The target is a putative nickel-responsive regulator from Variovorax.

Target sequence: MNRFTISLDEQLARQFEMLIAQKRYTSRSEAVRDLIRYGLGRAGLRGMQFDAVVSACIASVSYVYDTREVALAARLQALRHENHGMVTACNQTPLDHGSCLECVVLRGPIAAVHDVADQLMSLRGVRHGQANVVALADDAAPHVHTHSSAPPHSHLTPLN

Starting binder: SSAAEELEEALYKKLKSIPMSKELKVEFATDFLNASLRDRHLARRILQNEEDEELVEELEEELEETVEKMLDVYAKYIKKAIAANQ

Computed backbone of the complex, before any changes:
């Protein structure tokens, strides 16, 4: 029997140390700044599109903004309208001093939902942005759609 | 290409090489998408506030933890996938 031992933290740390040495970074902080460029680039999209069986998601996105800032409120409304086909719910709860907590539920292709969630939370003036994402699996075959082996995901079809 | 991109690519390729059930793929995608959104959000906030040095330092510390968590998602599922195939 082949024994396979992996320390995921140790293996990651060794690979990270090797890359730091190879690139001659002077600190872990310098390496983390490279990770910032990674987060803003499209390199992370490989993990978002890891397998075609998982091509859609649903996300709840919450944030706070001042409804008296007319330009911001208009921009948020435009984002929701432009993406209305993915917006399945939107709720606003008034807070003190003209602010509100807005909760938007998005469903659609992973890249599209990810982009809209990022845009909503990243607008200048939006505060306390958070998102929770649940990936959705495709059904494997047309005639077994209702007989998926993953019952908790029976409502996760990408074609509705 | 950055060192972080090279590390991510290596972890991606490793995980891709291991058979995974549909359920495990959904779990991986869920964890990765949540980490990826948090990472991108913090990175964008840093760029939007680059003139505020105190805020940028605070956000960079938070981002470092989030970026490490995103890479740890690969490591977590590599371990799970290996265990599931034993």
């Amino acid at each position: 029997m082949n024994r396979f031992t992996i320390s995921l933290d140790e293996q990651l740390a060794r690979q990270f140390e090797m890359l730091i040495a190879q690139k001659r970074y002077t600190s872990r902080s310098e390496a983390v700044r490279d990770l910032i460029r990674y987060g803003l680039g499209r390199a992370g999209l490989r993990g978002m599109q890891f397998d075609a069986v998982v091509s859609a998601c649903i996300a709840s996105v919450s944030y706070v903004y001042d409804t008296r800032e007319v330009a911001l409120a208009a921009r948020l409304q435009a984002l929701r309208h432009e993406n209305h086909g993915m917006v399945t719910a939107c709720n606003q709860t008034p807070l003190d001093h003209g602010s509100c907590l807005e909760c938007v539920v998005l469903r659609g292709p992973i890249a599209a939902v990810h982009d809209v969630a990022d845009q909503l939370m990243s607008l200048r003036g939006v505060r306390h942005g958070q998102a929770n994402v649940v990936a959705l699996a495709d059904d494997a075959a047309p005639h077994v759609h209702t007989h998926s082996s993953a019952p908790p995901h029976s409502h996760l079809t990408p074609l509705n | 290409s950055s060192a972080a991109e090279e590390l991510e690519e290596a972890l991606y390729k490793k995980l891709k090489s291991i058979p995974m059930s549909k359920e495990l793929k959904v779990e991986f995608a869920t964890d990765f998408l949540n980490a990826s959104l948090r990472d991108r959000h913090l990175a964008r906030r840093i760029l939007q506030n680059e003139e505020d040095e105190e805020l940028v330092e605070e956000l960079e510390e938070e981002l470092e933890e989030t970026v490490e968590k995103m890479l740890d998602v690969y490591a977590k599922y590599i371990k799970k996938a290996i265990a599931a195939n034993q």

Every structure and outcome here is a model's prediction, untested at the bench.

## Mutant 1: Leu7

We begin in the binder's first helix with leucine 7 to asparagine. The leucine has no steady contact with the target. Adding this swap should make binding about the same, so the starting design remains the current lead. The asparagine finds no partner either, which probably explains the indifference.

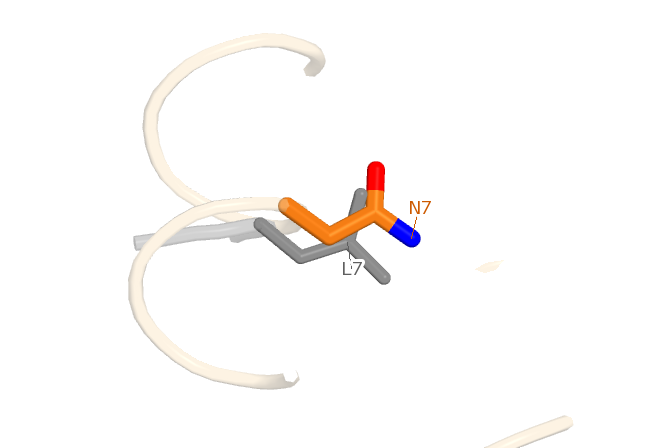
Leucine 7 to asparagine, overlaid, with the old side chain gray and the new orange; target residues would be blue, but none is close enough. Each close-up shows one of several predicted models, with close polar atoms joined by dashes; the discussion ignores those that don't recur across predictions.

## Mutant 2: Tyr12

Along the same helix comes tyrosine 12 to glutamate. The tyrosine rests against the target's Arg46 and Phe50. Were the binder to take on this swap, the predicted result would be improved binding, and we carry it forward.

The glutamate only grazes Arg46, but the binder shifts: its Lys22 forms a salt bridge with the target's Asp139, and its Arg40 hydrogen-bonds to the target's His114. The gain may come from this repositioning.

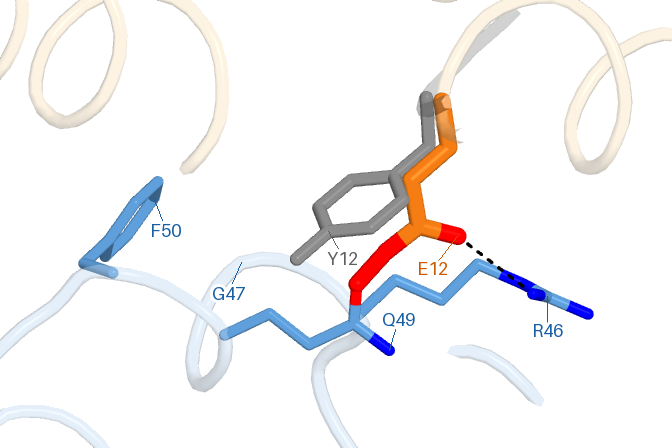
Tyrosine 12 to glutamate, beside the target's Arg46 and Phe50.

## Mutant 3: Phe32 and Ala75

Here we pair phenylalanine 32 to tyrosine, in the second helix, with alanine 75 to valine, in the third. Phe32 now lacks a steady contact, while Ala75 touches the target's Phe4. We examine binding for this mutant, and the prediction is a gain over the current lead. Both swaps stay.

Tyr32 lies against the target's Leu45, Gly47 and Met48 and hydrogen-bonds to the backbone of Arg46; Val75 just brushes the target's Asp9. A ring with a hydroxyl plausibly suits that loop, but we cannot divide the credit.

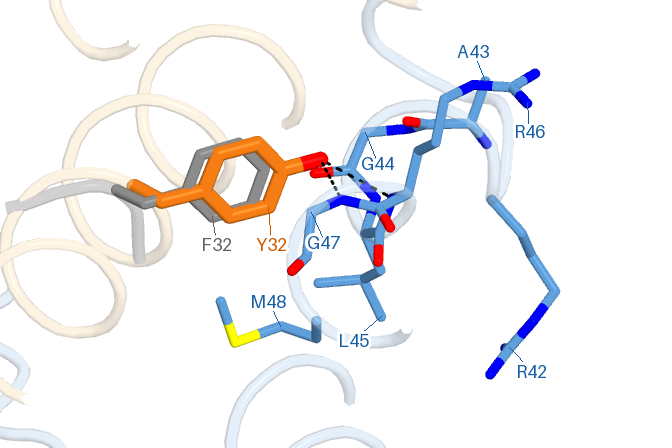
Phenylalanine 32 to tyrosine, with the target's Leu45, Arg46, Gly47 and Met48.

## Mutant 4: Arg44

Now take arginine 44 to phenylalanine, in the second helix. The arginine touches the target's Leu40 and Ser122 and makes a salt bridge with Asp118. I'd call this a clear loser, with far weaker predicted binding.

The ring meets the target's Arg37 and Ser122 but cannot replace the charge pairing. The binder also moves, losing contacts near its N-terminus, so the arginine likely helps hold the whole arrangement.

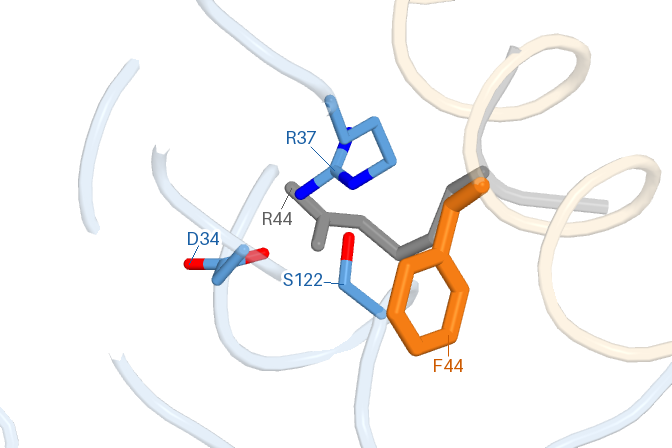
Arginine 44 to phenylalanine, overlaid, near the target's Asp34, Arg37 and Ser122.

## Mutant 5: Ile78

In the third helix we try isoleucine 78 to histidine. The isoleucine has no lasting target contact. Adding this swap should make binding weaker.

The histidine has none either, although the binder's Val67 loses touch with the target's Tyr38. Local contacts don't explain this result.

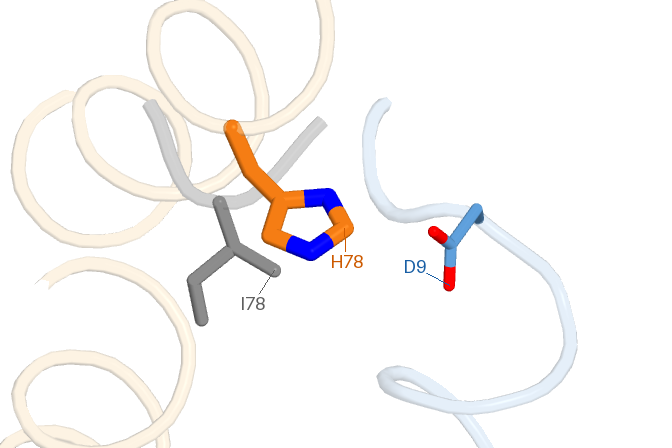
Isoleucine 78 to histidine, near the target's Asp9.

## Mutant 6: Lys25

Back in the second helix, consider lysine 25 to valine. The lysine lies against the target's Asp51 and forms a salt bridge with it. Were the binder to take on valine, we would expect a large loss of binding.

The mutant cannot be placed reliably on the target, so its contacts are unknown. Presumably a short, uncharged side chain gives up an important anchor.

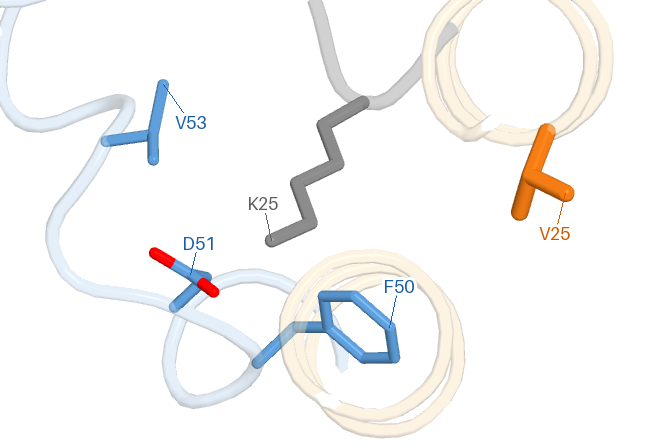
Lysine 25 to valine, laid onto the earlier pose beside the target's Phe50, Asp51 and Val53.

## Mutant 7: Tyr32

Next is tyrosine 32 to serine. This second-helix ring engages the target's loop from Leu45 to Met48. For this mutant, computed binding shows a loss relative to the current lead.

Serine scarcely reaches the target's Phe50, and the binder's Leu37 and Arg40 lose hydrogen bonds to the target's His114. A hydroxyl alone seems insufficient without the ring's bulk and reach.

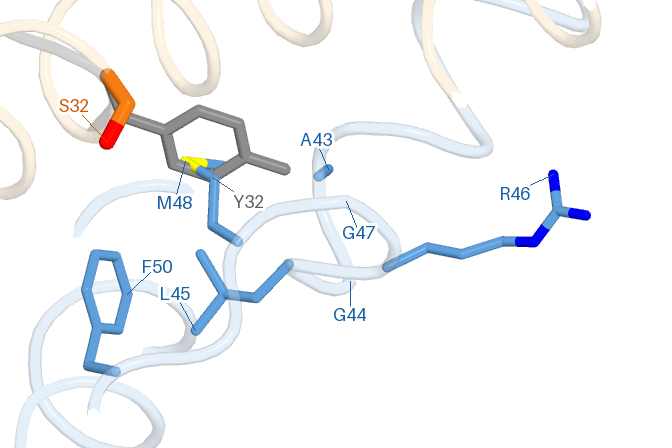
Tyrosine 32 to serine, with the target's Leu45, Arg46, Met48 and Phe50.

## Mutant 8: Glu6

In the first helix we make glutamate 6 to aspartate. The glutamate has no consistent partner on the target. I'd call this neutral for predicted binding, and the current lead stands.

The aspartate pairs with the target's Lys23, while the binder's Glu64 loses its salt bridge to the target's Arg28. These changes may roughly cancel.

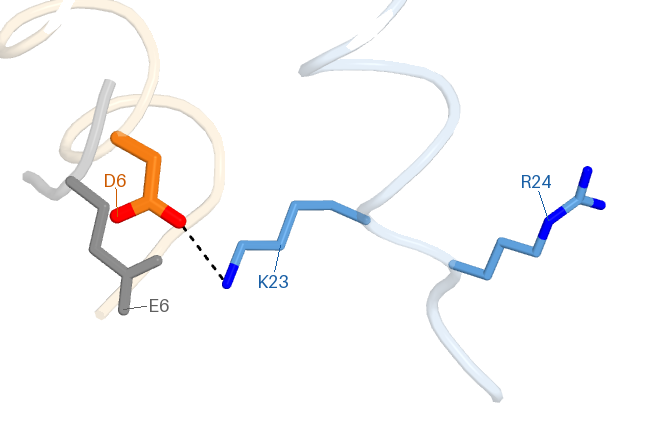
Glutamate 6 to aspartate, near the target's Lys23 and Arg24.

## Mutant 9: Ala43 and Val67

This mutant combines alanine 43 to glutamate, in the second helix, with valine 67 to leucine, in the third. The alanine nestles against the target's Ile36, Gly39 and Leu40; the valine meets its Leu35 and Tyr38. Adding the pair should make binding weaker.

The binder shifts, Glu43 only skims the target's own Ala43, and Leu67 has no steady contact. A charge facing a nonpolar patch could be responsible, as could the longer leucine; we can't separate them.

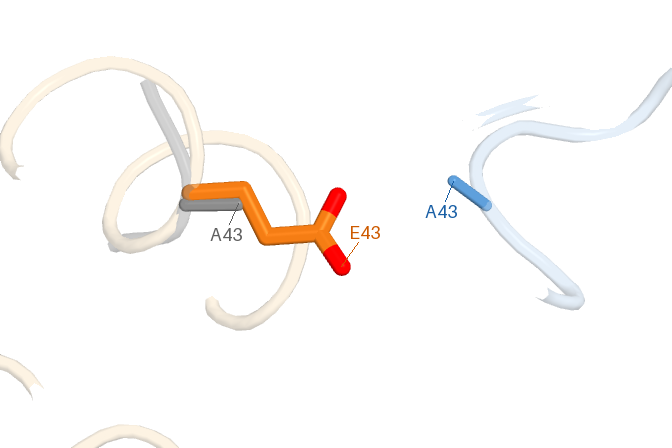
Alanine 43 to glutamate, overlaid, beside the target's Ala43.

## Mutant 10: Met70

Our next swap is methionine 70 to tyrosine, in the third helix. The methionine lightly touches the target's Tyr38. Were the binder to take this on, the modelled result would be a loss of binding.

The new ring does settle against Tyr38, but the binder's Glu8 stops packing there, and its His41 loses a hydrogen bond to the target's Ser122. The added bulk may disturb more than it contributes.

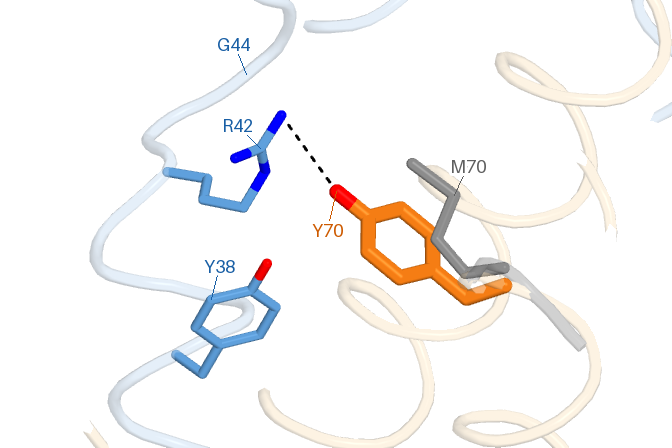
Methionine 70 to tyrosine, with the target's Tyr38, Arg42 and Gly44.

## Mutant 11: Leu7

We return to the first helix for leucine 7 to aspartate. In the current lead, this leucine sits against the target's Phe16 and Ile20. When we examine binding, the prediction falls far below the current lead.

Aspartate makes no steady contact, the binder moves, and its Ser2 and Ala4 leave the target's Asp34 and Tyr38. Asparagine was tolerated when this position touched nothing. Now it faces a hydrophobic surface, where a charge is probably costly.

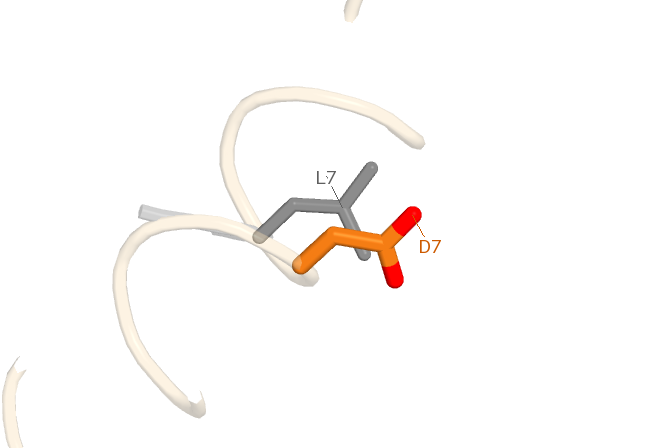
Leucine 7 to aspartate, overlaid, with no target residue close enough to draw.

## Mutant 12: Leu33

In the second helix, take leucine 33 to aspartate. The leucine fits against the target's Leu45, Ile110 and Val133. I'd call this a loser for predicted binding, by a wide margin.

Aspartate touches the target's His114 and Val133 but abandons Leu45 and Ile110, and the binder shifts. Stripping water from a carboxylate is expensive, and this greasy patch likely offers little in return.

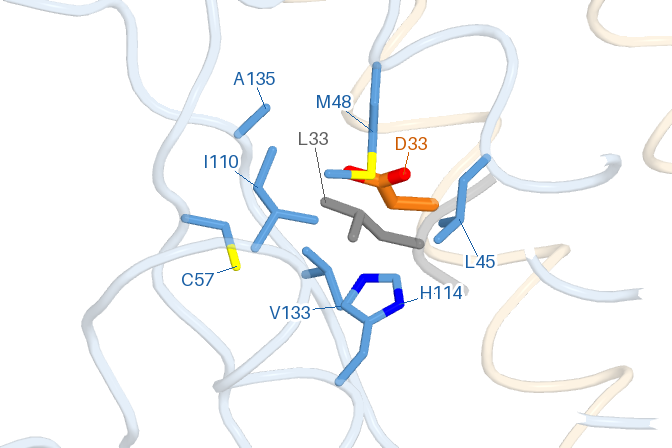
Leucine 33 to aspartate, among the target's Leu45, Ile110, His114 and Val133.

## Mutant 13: Asp39

Further along that helix is aspartate 39 to isoleucine. The aspartate just grazes the target's Tyr38 and Gly39. Adding this swap should make binding tighter, and the mutant becomes the current lead.

Isoleucine makes only light contact, with the target's Gly39 and Ala43. Elsewhere, the binder's Ser2 and Ala3 gain hydrogen bonds to the target's Asp34. The benefit may lie mostly in removing an unpaired charge from the interface.

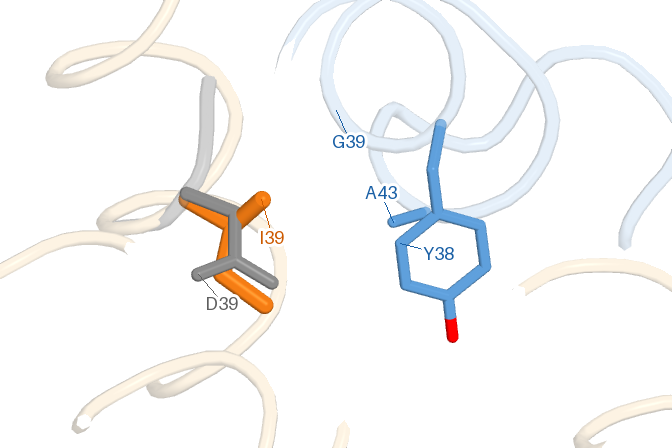
Aspartate 39 to isoleucine, near the target's Tyr38, Gly39 and Ala43.

## Mutant 14: Glu9 and Glu12

In the first helix we combine glutamate 9 to arginine with glutamate 12 to aspartate. Glu9 leans on the target's Arg42, and Glu12 now forms a salt bridge with it. Were the binder to take on both, we would expect a loss of binding.

Arg9 has no steady partner, and Asp12 touches the target's Met48 instead of Arg42. Charge repulsion, shorter reach or both could account for the drop.

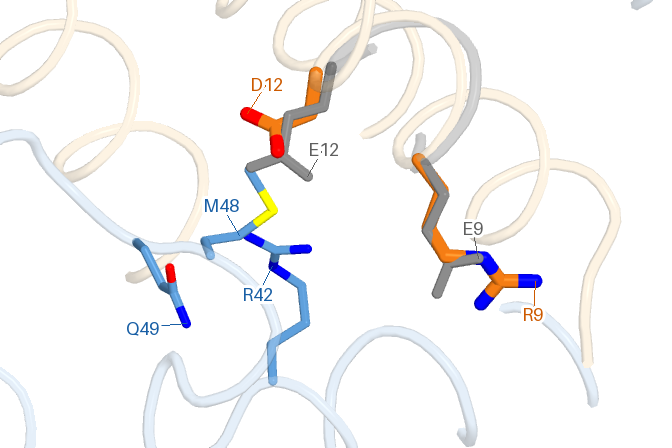
Glutamate 9 to arginine and glutamate 12 to aspartate, with the target's Arg42, Met48 and Gln49.

## Mutant 15: Ile39

Now comes isoleucine 39 to leucine, in the second helix. The isoleucine brushes the target's Gly39 and Ala43. Computed binding is on a par with the current lead, so isoleucine stays.

Leucine rests more fully against the target's Tyr38 and Gly39, while the binder's Arg40 stops packing against the target's His114. Nonpolar character seems to matter more here than exact shape.

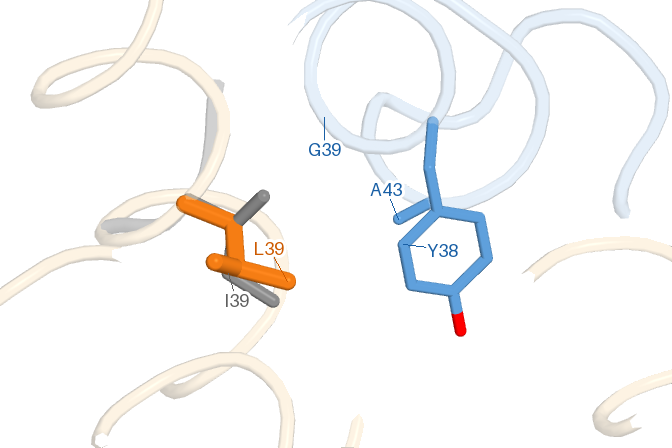
Isoleucine 39 to leucine, beside the target's Tyr38, Gly39 and Ala43.

## What the target wants

The best design is mutant 13, carrying tyrosine 12 to glutamate, phenylalanine 32 to tyrosine, aspartate 39 to isoleucine and alanine 75 to valine. It is predicted to bind far better than the start, with a confidently modelled interface.

Final binder: SSAAEELEEALEKKLKSIPMSKELKVEFATDYLNASLRIRHLARRILQNEEDEELVEELEEELEETVEKMLDVYVKYIKKAIAANQ

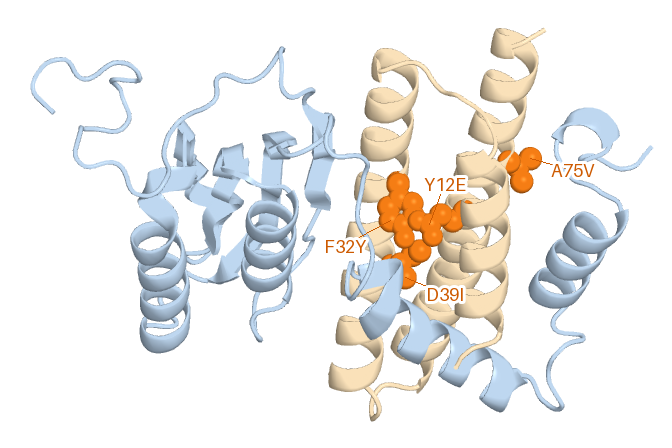
The final complex, target pale blue and binder pale orange, with side chains that differ from the start as orange spheres.

The predictions favor a second helix that combines hydrophobic packing with matched charges. On the binder, keep Leu33 against the target's Leu45, Ile110 and Val133, a large ring at 32 for the loop around Met48, and isoleucine or leucine at 39. Keep Lys25 opposite the target's Asp51, and Arg44 opposite its Asp118.

In the first helix, they favor Leu7 against the target's Phe16 and, less certainly, glutamates at 9 and 12 facing its Arg42. The binder's Ala43 and Val67, changed only together, are best left alone, as are Met70 and Ile78.

What the predictions discourage is putting acids against hydrophobic patches, removing the positive anchors, or adding bulk just to gain a local contact.